# Side-chain replacements in an antibody Fv against a DUF1820 domain-containing protein

The target is a DUF1820 domain-containing protein: MYKVVFYNRNQLYEVYARAIFQSEMYGFIEVEEFVFGERAKLVVDPGEEKLKNEFAGVKRSYIPMHNIVRIDEVEKEGPGKVVDVKGSDNVRPFPFPSPTPND

The starting Fv, with its heavy (HC) and light (LC) chains each numbered sequentially: VH: QVQLKESGPGLVAPSQSLSITCTVSGFSLTREWVHWVRQPPGKGLEWLGVINHRGNTYYNSALMSRLSINRDNSKSQVFLKLNSLQTDDTAIYYCARDGSIFDYFLGYWGQGTLVTVSA VL: DIQMTQSPASLSASVGETVTITCRASENIDNYVAWYQHKQGKSPQLLVYNADNLGEGVPSRFSGSGSGTQFSLKINSLQPEDFGSYYCQHLYSPARTFGGGTKLEIK

Predicted starting complex, target first:
Amino acid sequence: MYKVVFYNRNQLYEVYARAIFQSEMYGFIEVEEFVFGERAKLVVDPGEEKLKNEFAGVKRSYIPMHNIVRIDEVEKEGPGKVVDVKGSDNVRPFPFPSPTPND
Amino acid sequence: QVQLKESGPGLVAPSQSLSITCTVSGFSLTREWVHWVRQPPGKGLEWLGVINHRGNTYYNSALMSRLSINRDNSKSQVFLKLNSLQTDDTAIYYCARDGSIFDYFLGYWGQGTLVTVSA
Amino acid sequence: DIQMTQSPASLSASVGETVTITCRASENIDNYVAWYQHKQGKSPQLLVYNADNLGEGVPSRFSGSGSGTQFSLKINSLQPEDFGSYYCQHLYSPARTFGGGTKLEIK
Repeated sequence: MYKVVFYNRNQLYEVYARAIFQSEMYGFIEVEEFVFGERAKLVVDPGEEKLKNEFAGVKRSYIPMHNIVRIDEVEKEGPGKVVDVKGSDNVRPFPFPSPTPND
Repeated sequence: QVQLKESGPGLVAPSQSLSITCTVSGFSLTREWVHWVRQPPGKGLEWLGVINHRGNTYYNSALMSRLSINRDNSKSQVFLKLNSLQTDDTAIYYCARDGSIFDYFLGYWGQGTLVTVSA
Repeated sequence: DIQMTQSPASLSASVGETVTITCRASENIDNYVAWYQHKQGKSPQLLVYNADNLGEGVPSRFSGSGSGTQFSLKINSLQPEDFGSYYCQHLYSPARTFGGGTKLEIK
């Protein structure tokens, strides 16, 4: 299982997925099989609900590598997060359009 | 451990077809791309083709009329077929995988198998 | 297919010299270039990826540079183990073609 952290439109996303792949679109990663935890229902997290709704019905996402902060292989899913990143320094592009090495 | 190993016929007559098997371990063919590369004696590396994680294939345009790549995911095998062999198809044939999903280079290589095309 | 024009095709140099090998792409490929060393009887080994990133365990006397259509591999202070063949490869499209190669020989 993978934890994928990336910028999207001045927001920082943290999502969990079972599969990531090299894409035929250069400079993108394919992310599939998103996982959203139902076990954290004691406290409703608005950010997690936003993610669950946003990715409802999504088979595959193509995420630009330059927007990826990090990807971790993890044993279990955690709560998804969406955090606003404010100000002119809120977008952290990857230094290059090239991918970073995995492993 | 990621490993790739080529198995080929060694000697083949001209006008016949070459079949080489790449057997892989340590990864799934449904997650990674596998490339074929050859080196004729005294010449440079020539990229032949690739089969991607979805089974789509792309070929060197100079060879695409004679070349096919297939796989059997359950056997962890990738197959190269080259038709209408000529003596200049003599080469060491390699299969290779990308370093990782982020790595834009060929990071894992088989040992290579020599195929000689001779009458 | 994107073509990689590598030069020179062969190069003679002495131990301790500095050499530069170049690659020109037929179209803009950003920095999607790798460089390999290939010694006789062995599989190719990565030297540089993404034009200027040194591969794991590669000596610092190797360096890469360039972007767009023009790329270089530089080898400072040649060592006896550096003689062999060198290849650039683009990775900008699924058809990941190699340059023609450079055979680096002892003078």

All structures and binding outcomes described here are computed predictions rather than measurements.

## LC tyrosine 92 to arginine

The first candidate replaces LC Tyr92, in CDR-L3, which only grazes target Tyr26. The arginine variant is predicted to bind more strongly than the starting design and becomes the running best. LC Arg92 rests against target Tyr26, and HC Tyr104 gains a hydrogen bond to the backbone of target Gly27. The long, flexible side chain may reach the target's ring more easily.

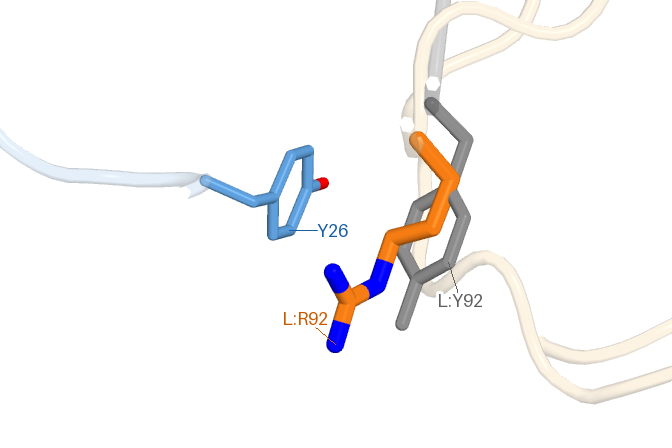
LC tyrosine 92 to arginine beside target Tyr26, with the old side chain gray, the new one orange and the target blue. The close-ups each come from a single predicted structure, whose polar contacts are dashed; the text follows the consensus of the predictions, so the two can differ.

## LC tyrosine 32 to valine

LC Tyr32, in CDR-L1, also lies against target Tyr26. The computed effect of valine on binding is favorable, and the replacement is carried forward. Valine keeps that contact, while the backbone of HC Ser100 gains a hydrogen bond to target Gln22. A compact side chain plausibly leaves CDR-H3 more room to settle.

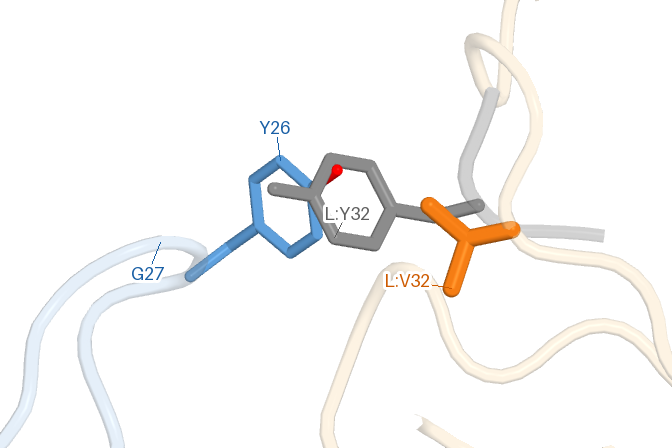
LC tyrosine 32 to valine, with target Tyr26 and Gly27.

## HC asparagine 52 to threonine

HC Asn52, in CDR-H2, hydrogen-bonds to target Glu24. The sequence containing threonine is predicted to bind more tightly and becomes the running best. HC Thr52 preserves the bond, and both it and HC Asn56 now pack against the glutamate. Threonine probably suits this site because it pairs a hydroxyl donor with a methyl group that adds packing surface.

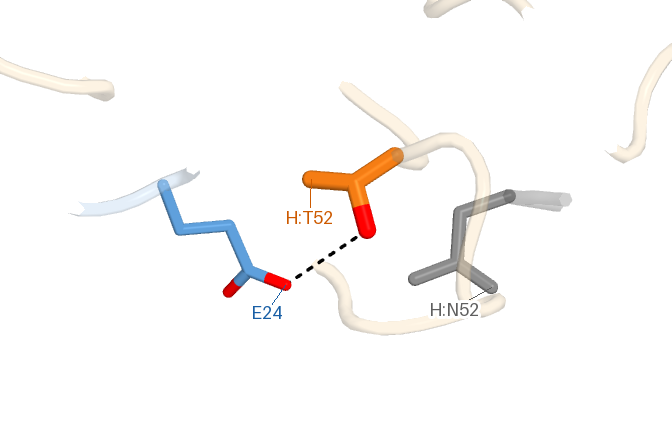
HC asparagine 52 to threonine, with target Glu24.

## LC tyrosine 49 to phenylalanine

LC Tyr49 is a framework residue without lasting contact with the target. Following its replacement by phenylalanine, the modelled complex is about equally stable, and the running best is unchanged. Phenylalanine does not engage the target either, so the hydroxyl appears to matter little.

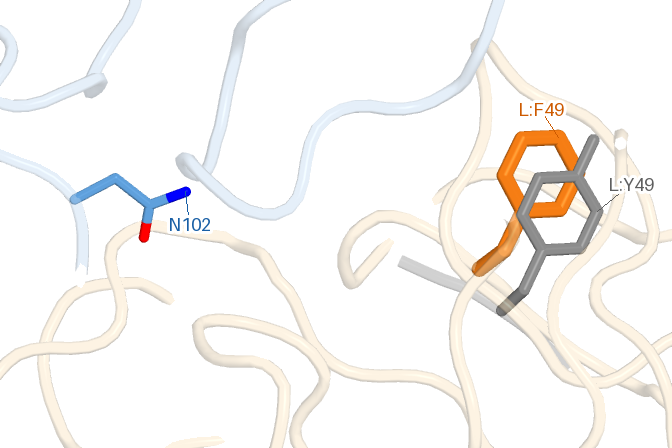
LC tyrosine 49 to phenylalanine, with target Asn102.

## LC valine 32 to tyrosine

This candidate returns LC Val32, which touches target Tyr26, to tyrosine. The change is predicted to destabilize binding, so valine stays. Tyrosine still meets the target's ring, but the Fv shifts. LC Asp30 gains a hydrogen bond to target Tyr26, while HC Tyr104 loses both its packing there and its bond to the target Gly27 backbone. The larger residue seems to displace contacts worth more than the one gained.

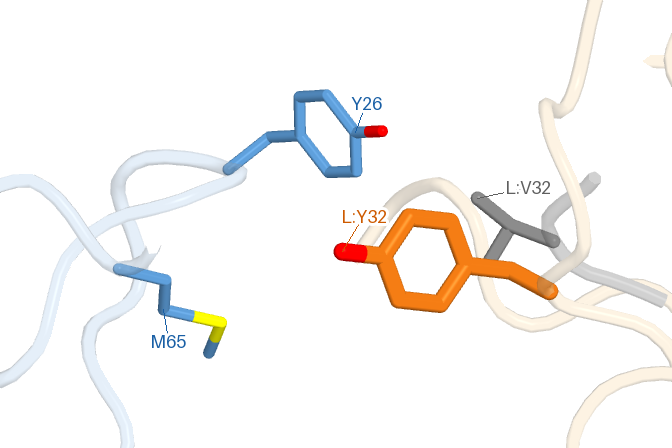
LC valine 32 to tyrosine, with target Tyr26 and Met65.

## HC tyrosine 58 to asparagine

HC Tyr58, in CDR-H2, lies against target Glu24 and hydrogen-bonds to it. Predicted binding of the asparagine variant is on par with that of the running best, which keeps tyrosine. The shorter side chain hardly reaches the glutamate. HC Thr52 and Asn56 also bond to that residue, which may make a further donor dispensable.

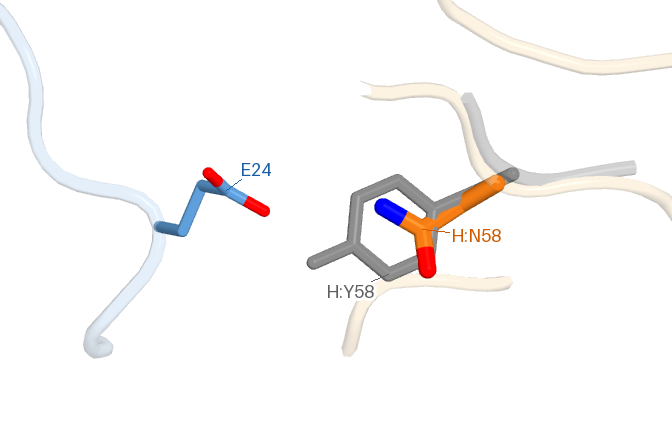
HC tyrosine 58 to asparagine, with target Glu24.

## HC glutamate 32 to arginine and HC leucine 106 to phenylalanine

Neither HC Glu32, in CDR-H1, nor HC Leu106, in CDR-H3, touches the target consistently. The computed effect of replacing them together is favorable, and both replacements enter the running best. The new residues also lack persistent target contacts, so the contacts do not explain the gain. Altered charge or loop support could contribute, but neither replacement can be credited alone.

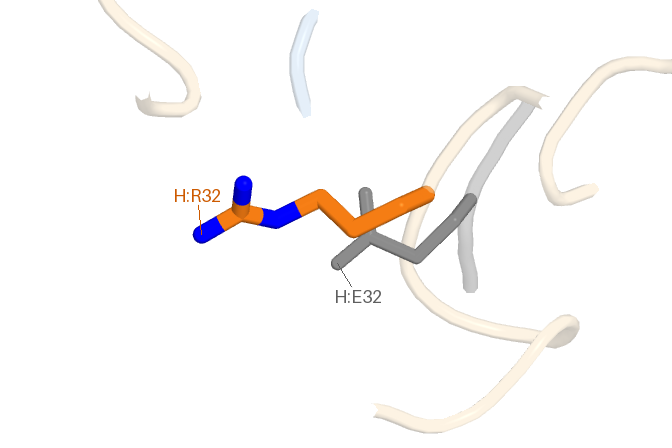
HC glutamate 32 to arginine, with no target residue near enough to be drawn.

## HC tyrosine 104 to alanine

HC Tyr104, in CDR-H3, nestles against target Gln22, Tyr26 and Met65 and bonds to the target Gly27 backbone. The sequence containing alanine is predicted to bind more loosely and is set aside. Alanine retains none of these contacts, presumably because a methyl group has neither the ring's reach nor its hydroxyl.

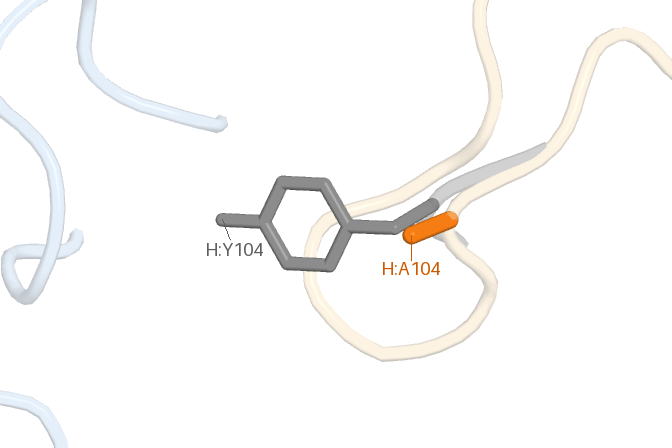
HC tyrosine 104 to alanine, with the old binder laid onto the new pose and no target residue near enough to be drawn.

## HC arginine 54 to serine

HC Arg54, in CDR-H2, forms salt bridges with target Glu30 and Glu32 but also presses against the like-charged target Arg60. With serine in its place, the modelled complex is about equally stable, and arginine is retained. Serine hydrogen-bonds to target Glu24 instead. That bond and relief from repulsion may offset the lost salt bridges.

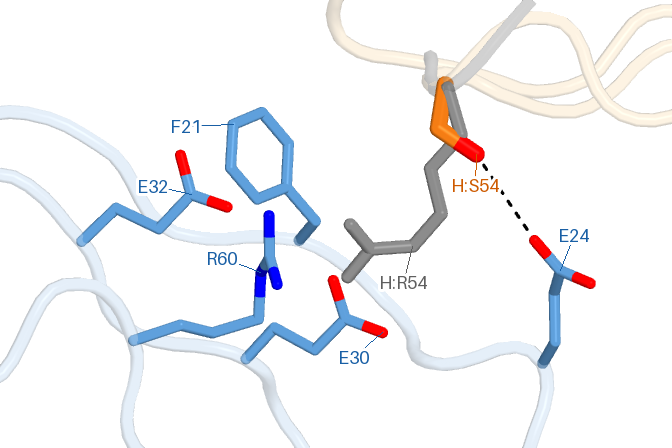
HC arginine 54 to serine, with target Phe21, Glu24, Glu30, Glu32 and Arg60.

## LC arginine 92 to lysine

Here lysine replaces LC Arg92, which leans on target Tyr26. The predicted verdict is neutral for binding, and the running best stands. Lysine contacts the same ring, suggesting that either long, positively charged side chain can serve.

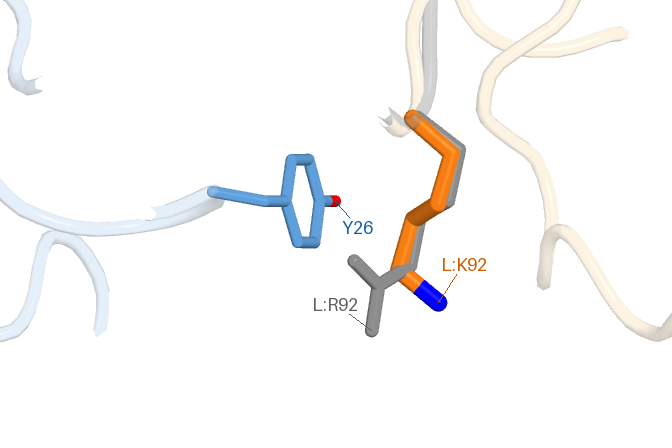
LC arginine 92 to lysine beside target Tyr26, with the old binder laid onto the new pose.

## HC tyrosine 104 to histidine

Histidine takes the place of HC Tyr104, the partner of target Gln22, Tyr26, Gly27 and Met65. This variant's predicted binding is weaker than that of the running best, so tyrosine remains. Histidine finds no lasting hold on the target, the Fv moves, and LC Asp30 gains a hydrogen bond to target Tyr26. A smaller, more polar ring apparently cannot span the site that tyrosine fills.

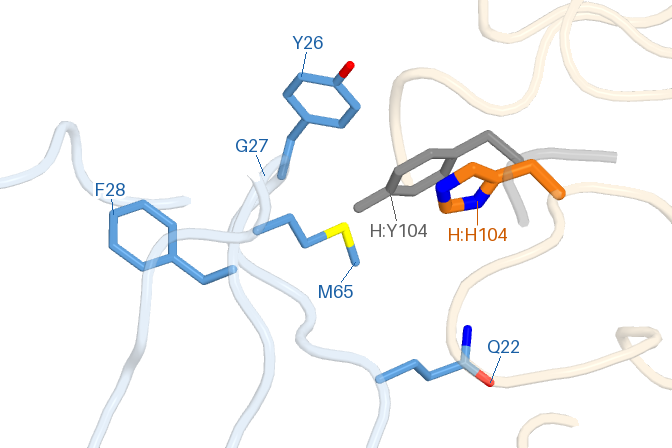
HC tyrosine 104 to histidine, with target Gln22, Tyr26, Gly27, Phe28 and Met65.

## HC arginine 31 to leucine

HC Arg31, in CDR-H1, bonds to the backbone of target Arg18 and lies along target Ala19 and Phe21. The computed effect of leucine is essentially null, and it is not adopted. Leucine keeps only the contact with target Phe21. Nonpolar packing on that ring may be enough at this position.

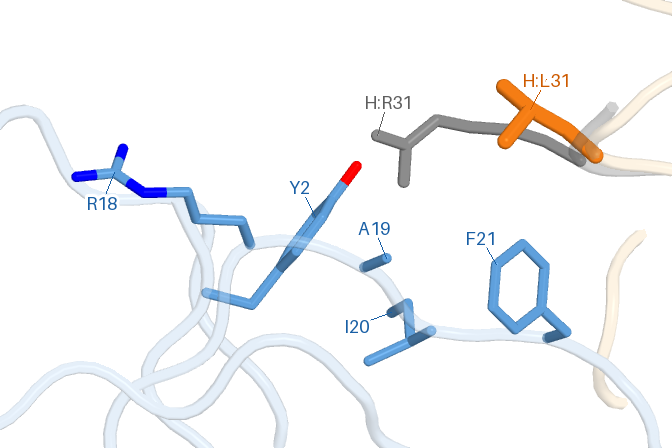
HC arginine 31 to leucine, with target Tyr2, Arg18, Ala19, Ile20 and Phe21.

## HC phenylalanine 102 to glycine and LC arginine 92 to lysine

HC Phe102, in CDR-H3, covers target Ile29, Met65 and Ile71, while LC Arg92 touches target Tyr26. The sequence containing both replacements is predicted to bind more loosely and is not kept. Lysine maintains its contact, but glycine leaves the hydrophobic patch uncovered. The Fv shifts, and HC Tyr104 parts from target Gln22 and Met65. Since lysine alone is neutral, loss of the phenyl ring is the likely cause, perhaps compounded by glycine's flexibility.

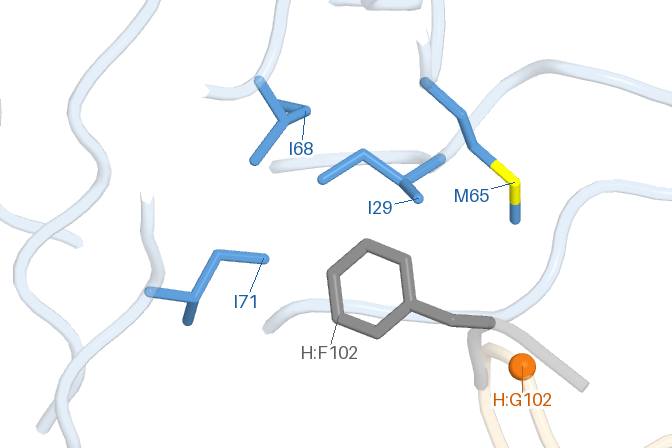
HC phenylalanine 102 to glycine, with target Ile29, Met65, Ile68 and Ile71.

## HC arginine 54 to histidine

This candidate alters HC Arg54, which pairs with target Glu30 and Glu32 beside target Arg60. With histidine there, the complex is expected to be about equally stable, and the running best is unchanged. Histidine packs against target Glu30 and hydrogen-bonds to it. As with serine, a largely uncharged polar residue seems to give up attraction and repulsion in similar measure.

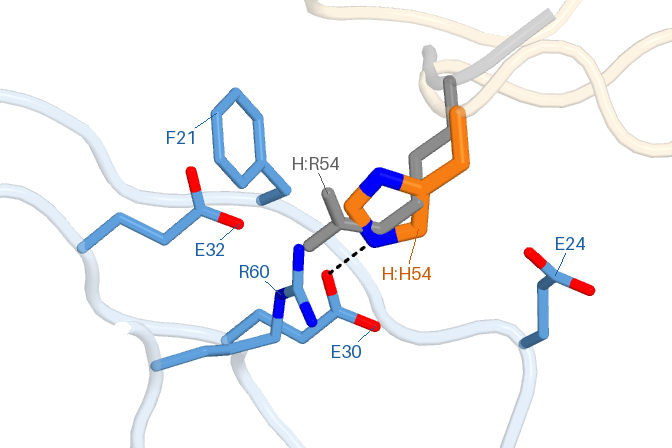
HC arginine 54 to histidine, with target Phe21, Glu24, Glu30, Glu32 and Arg60.

## HC aspartate 103 to leucine and LC valine 32 to tyrosine

HC Asp103, in CDR-H3, bonds through its backbone to target Gln22, and LC Val32 contacts target Tyr26. Replacing both is predicted to be strongly destabilizing for binding, and neither change is kept. In the shifted complex, HC Leu103 meets target Phe96 and Pro99 instead, while LC Tyr32 still touches target Tyr26. HC Tyr104 loses its packing on target Gln22 and Tyr26. New hydrogen bonds from HC Arg31 to target Tyr2 and from LC Arg92 to target Tyr26 evidently do not compensate. LC Tyr32 alone is unfavorable in an earlier candidate; leucine may add to the harm by drawing the loop toward another nonpolar surface, but its effect is not isolated.

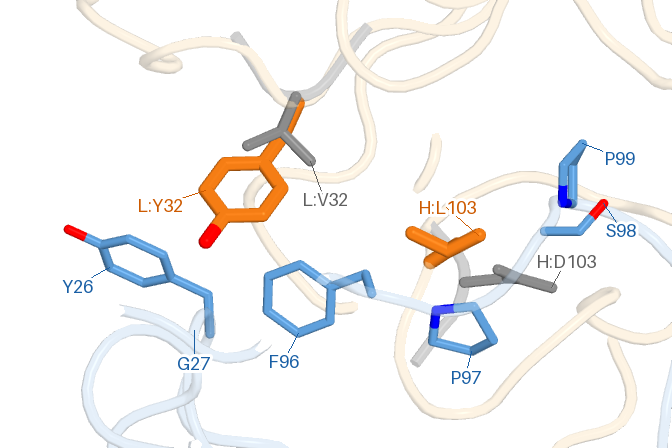
HC aspartate 103 to leucine and LC valine 32 to tyrosine near target Tyr26, Gly27 and Phe96 through Pro99, with the old binder laid onto the new pose.

## The combined replacements

The best design overall carries LC Val32 and Arg92 together with HC Arg32, Thr52 and Phe106: VH: QVQLKESGPGLVAPSQSLSITCTVSGFSLTRRWVHWVRQPPGKGLEWLGVITHRGNTYYNSALMSRLSINRDNSKSQVFLKLNSLQTDDTAIYYCARDGSIFDYFFGYWGQGTLVTVSA VL: DIQMTQSPASLSASVGETVTITCRASENIDNVVAWYQHKQGKSPQLLVYNADNLGEGVPSRFSGSGSGTQFSLKINSLQPEDFGSYYCQHLRSPARTFGGGTKLEIK

It is predicted to bind far better than the starting Fv, and its interface is modelled with confidence.

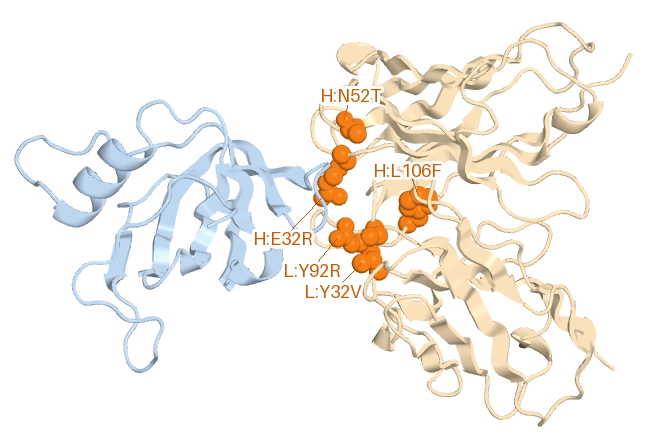
The final complex, with the target pale blue, the binder pale orange and side chains that differ from the start as orange spheres.

## What the target asks of a binder

The predictions favor an interface built around CDR-H3. HC Phe102 supplies a large hydrophobic side chain for target Ile29, Met65 and Ile71, while HC Tyr104 offers a ring for packing and a hydrogen bond to the target Gly27 backbone. The backbones of HC Ile101 and Asp103, together with LC Arg96, hold target Gln22.

Around target Tyr26, the predictions prefer compact valine at LC 32 and a long basic residue at LC 92. At target Glu24, they prefer threonine at HC 52, which both bonds and packs. HC Arg32 and Phe106 are favored as a pair, for unresolved reasons. HC 31, 54 and 58 tolerate the replacements tried despite losing polar contacts, so a modelled bond is not necessarily an essential one.

The predictions argue against shrinking the aromatic residues at HC 102 and 104 and against bulky tyrosine at LC 32, particularly alongside leucine at HC 103. Every candidate with weaker predicted binding loses some or all of the contacts of HC Tyr104, which makes them the first to protect.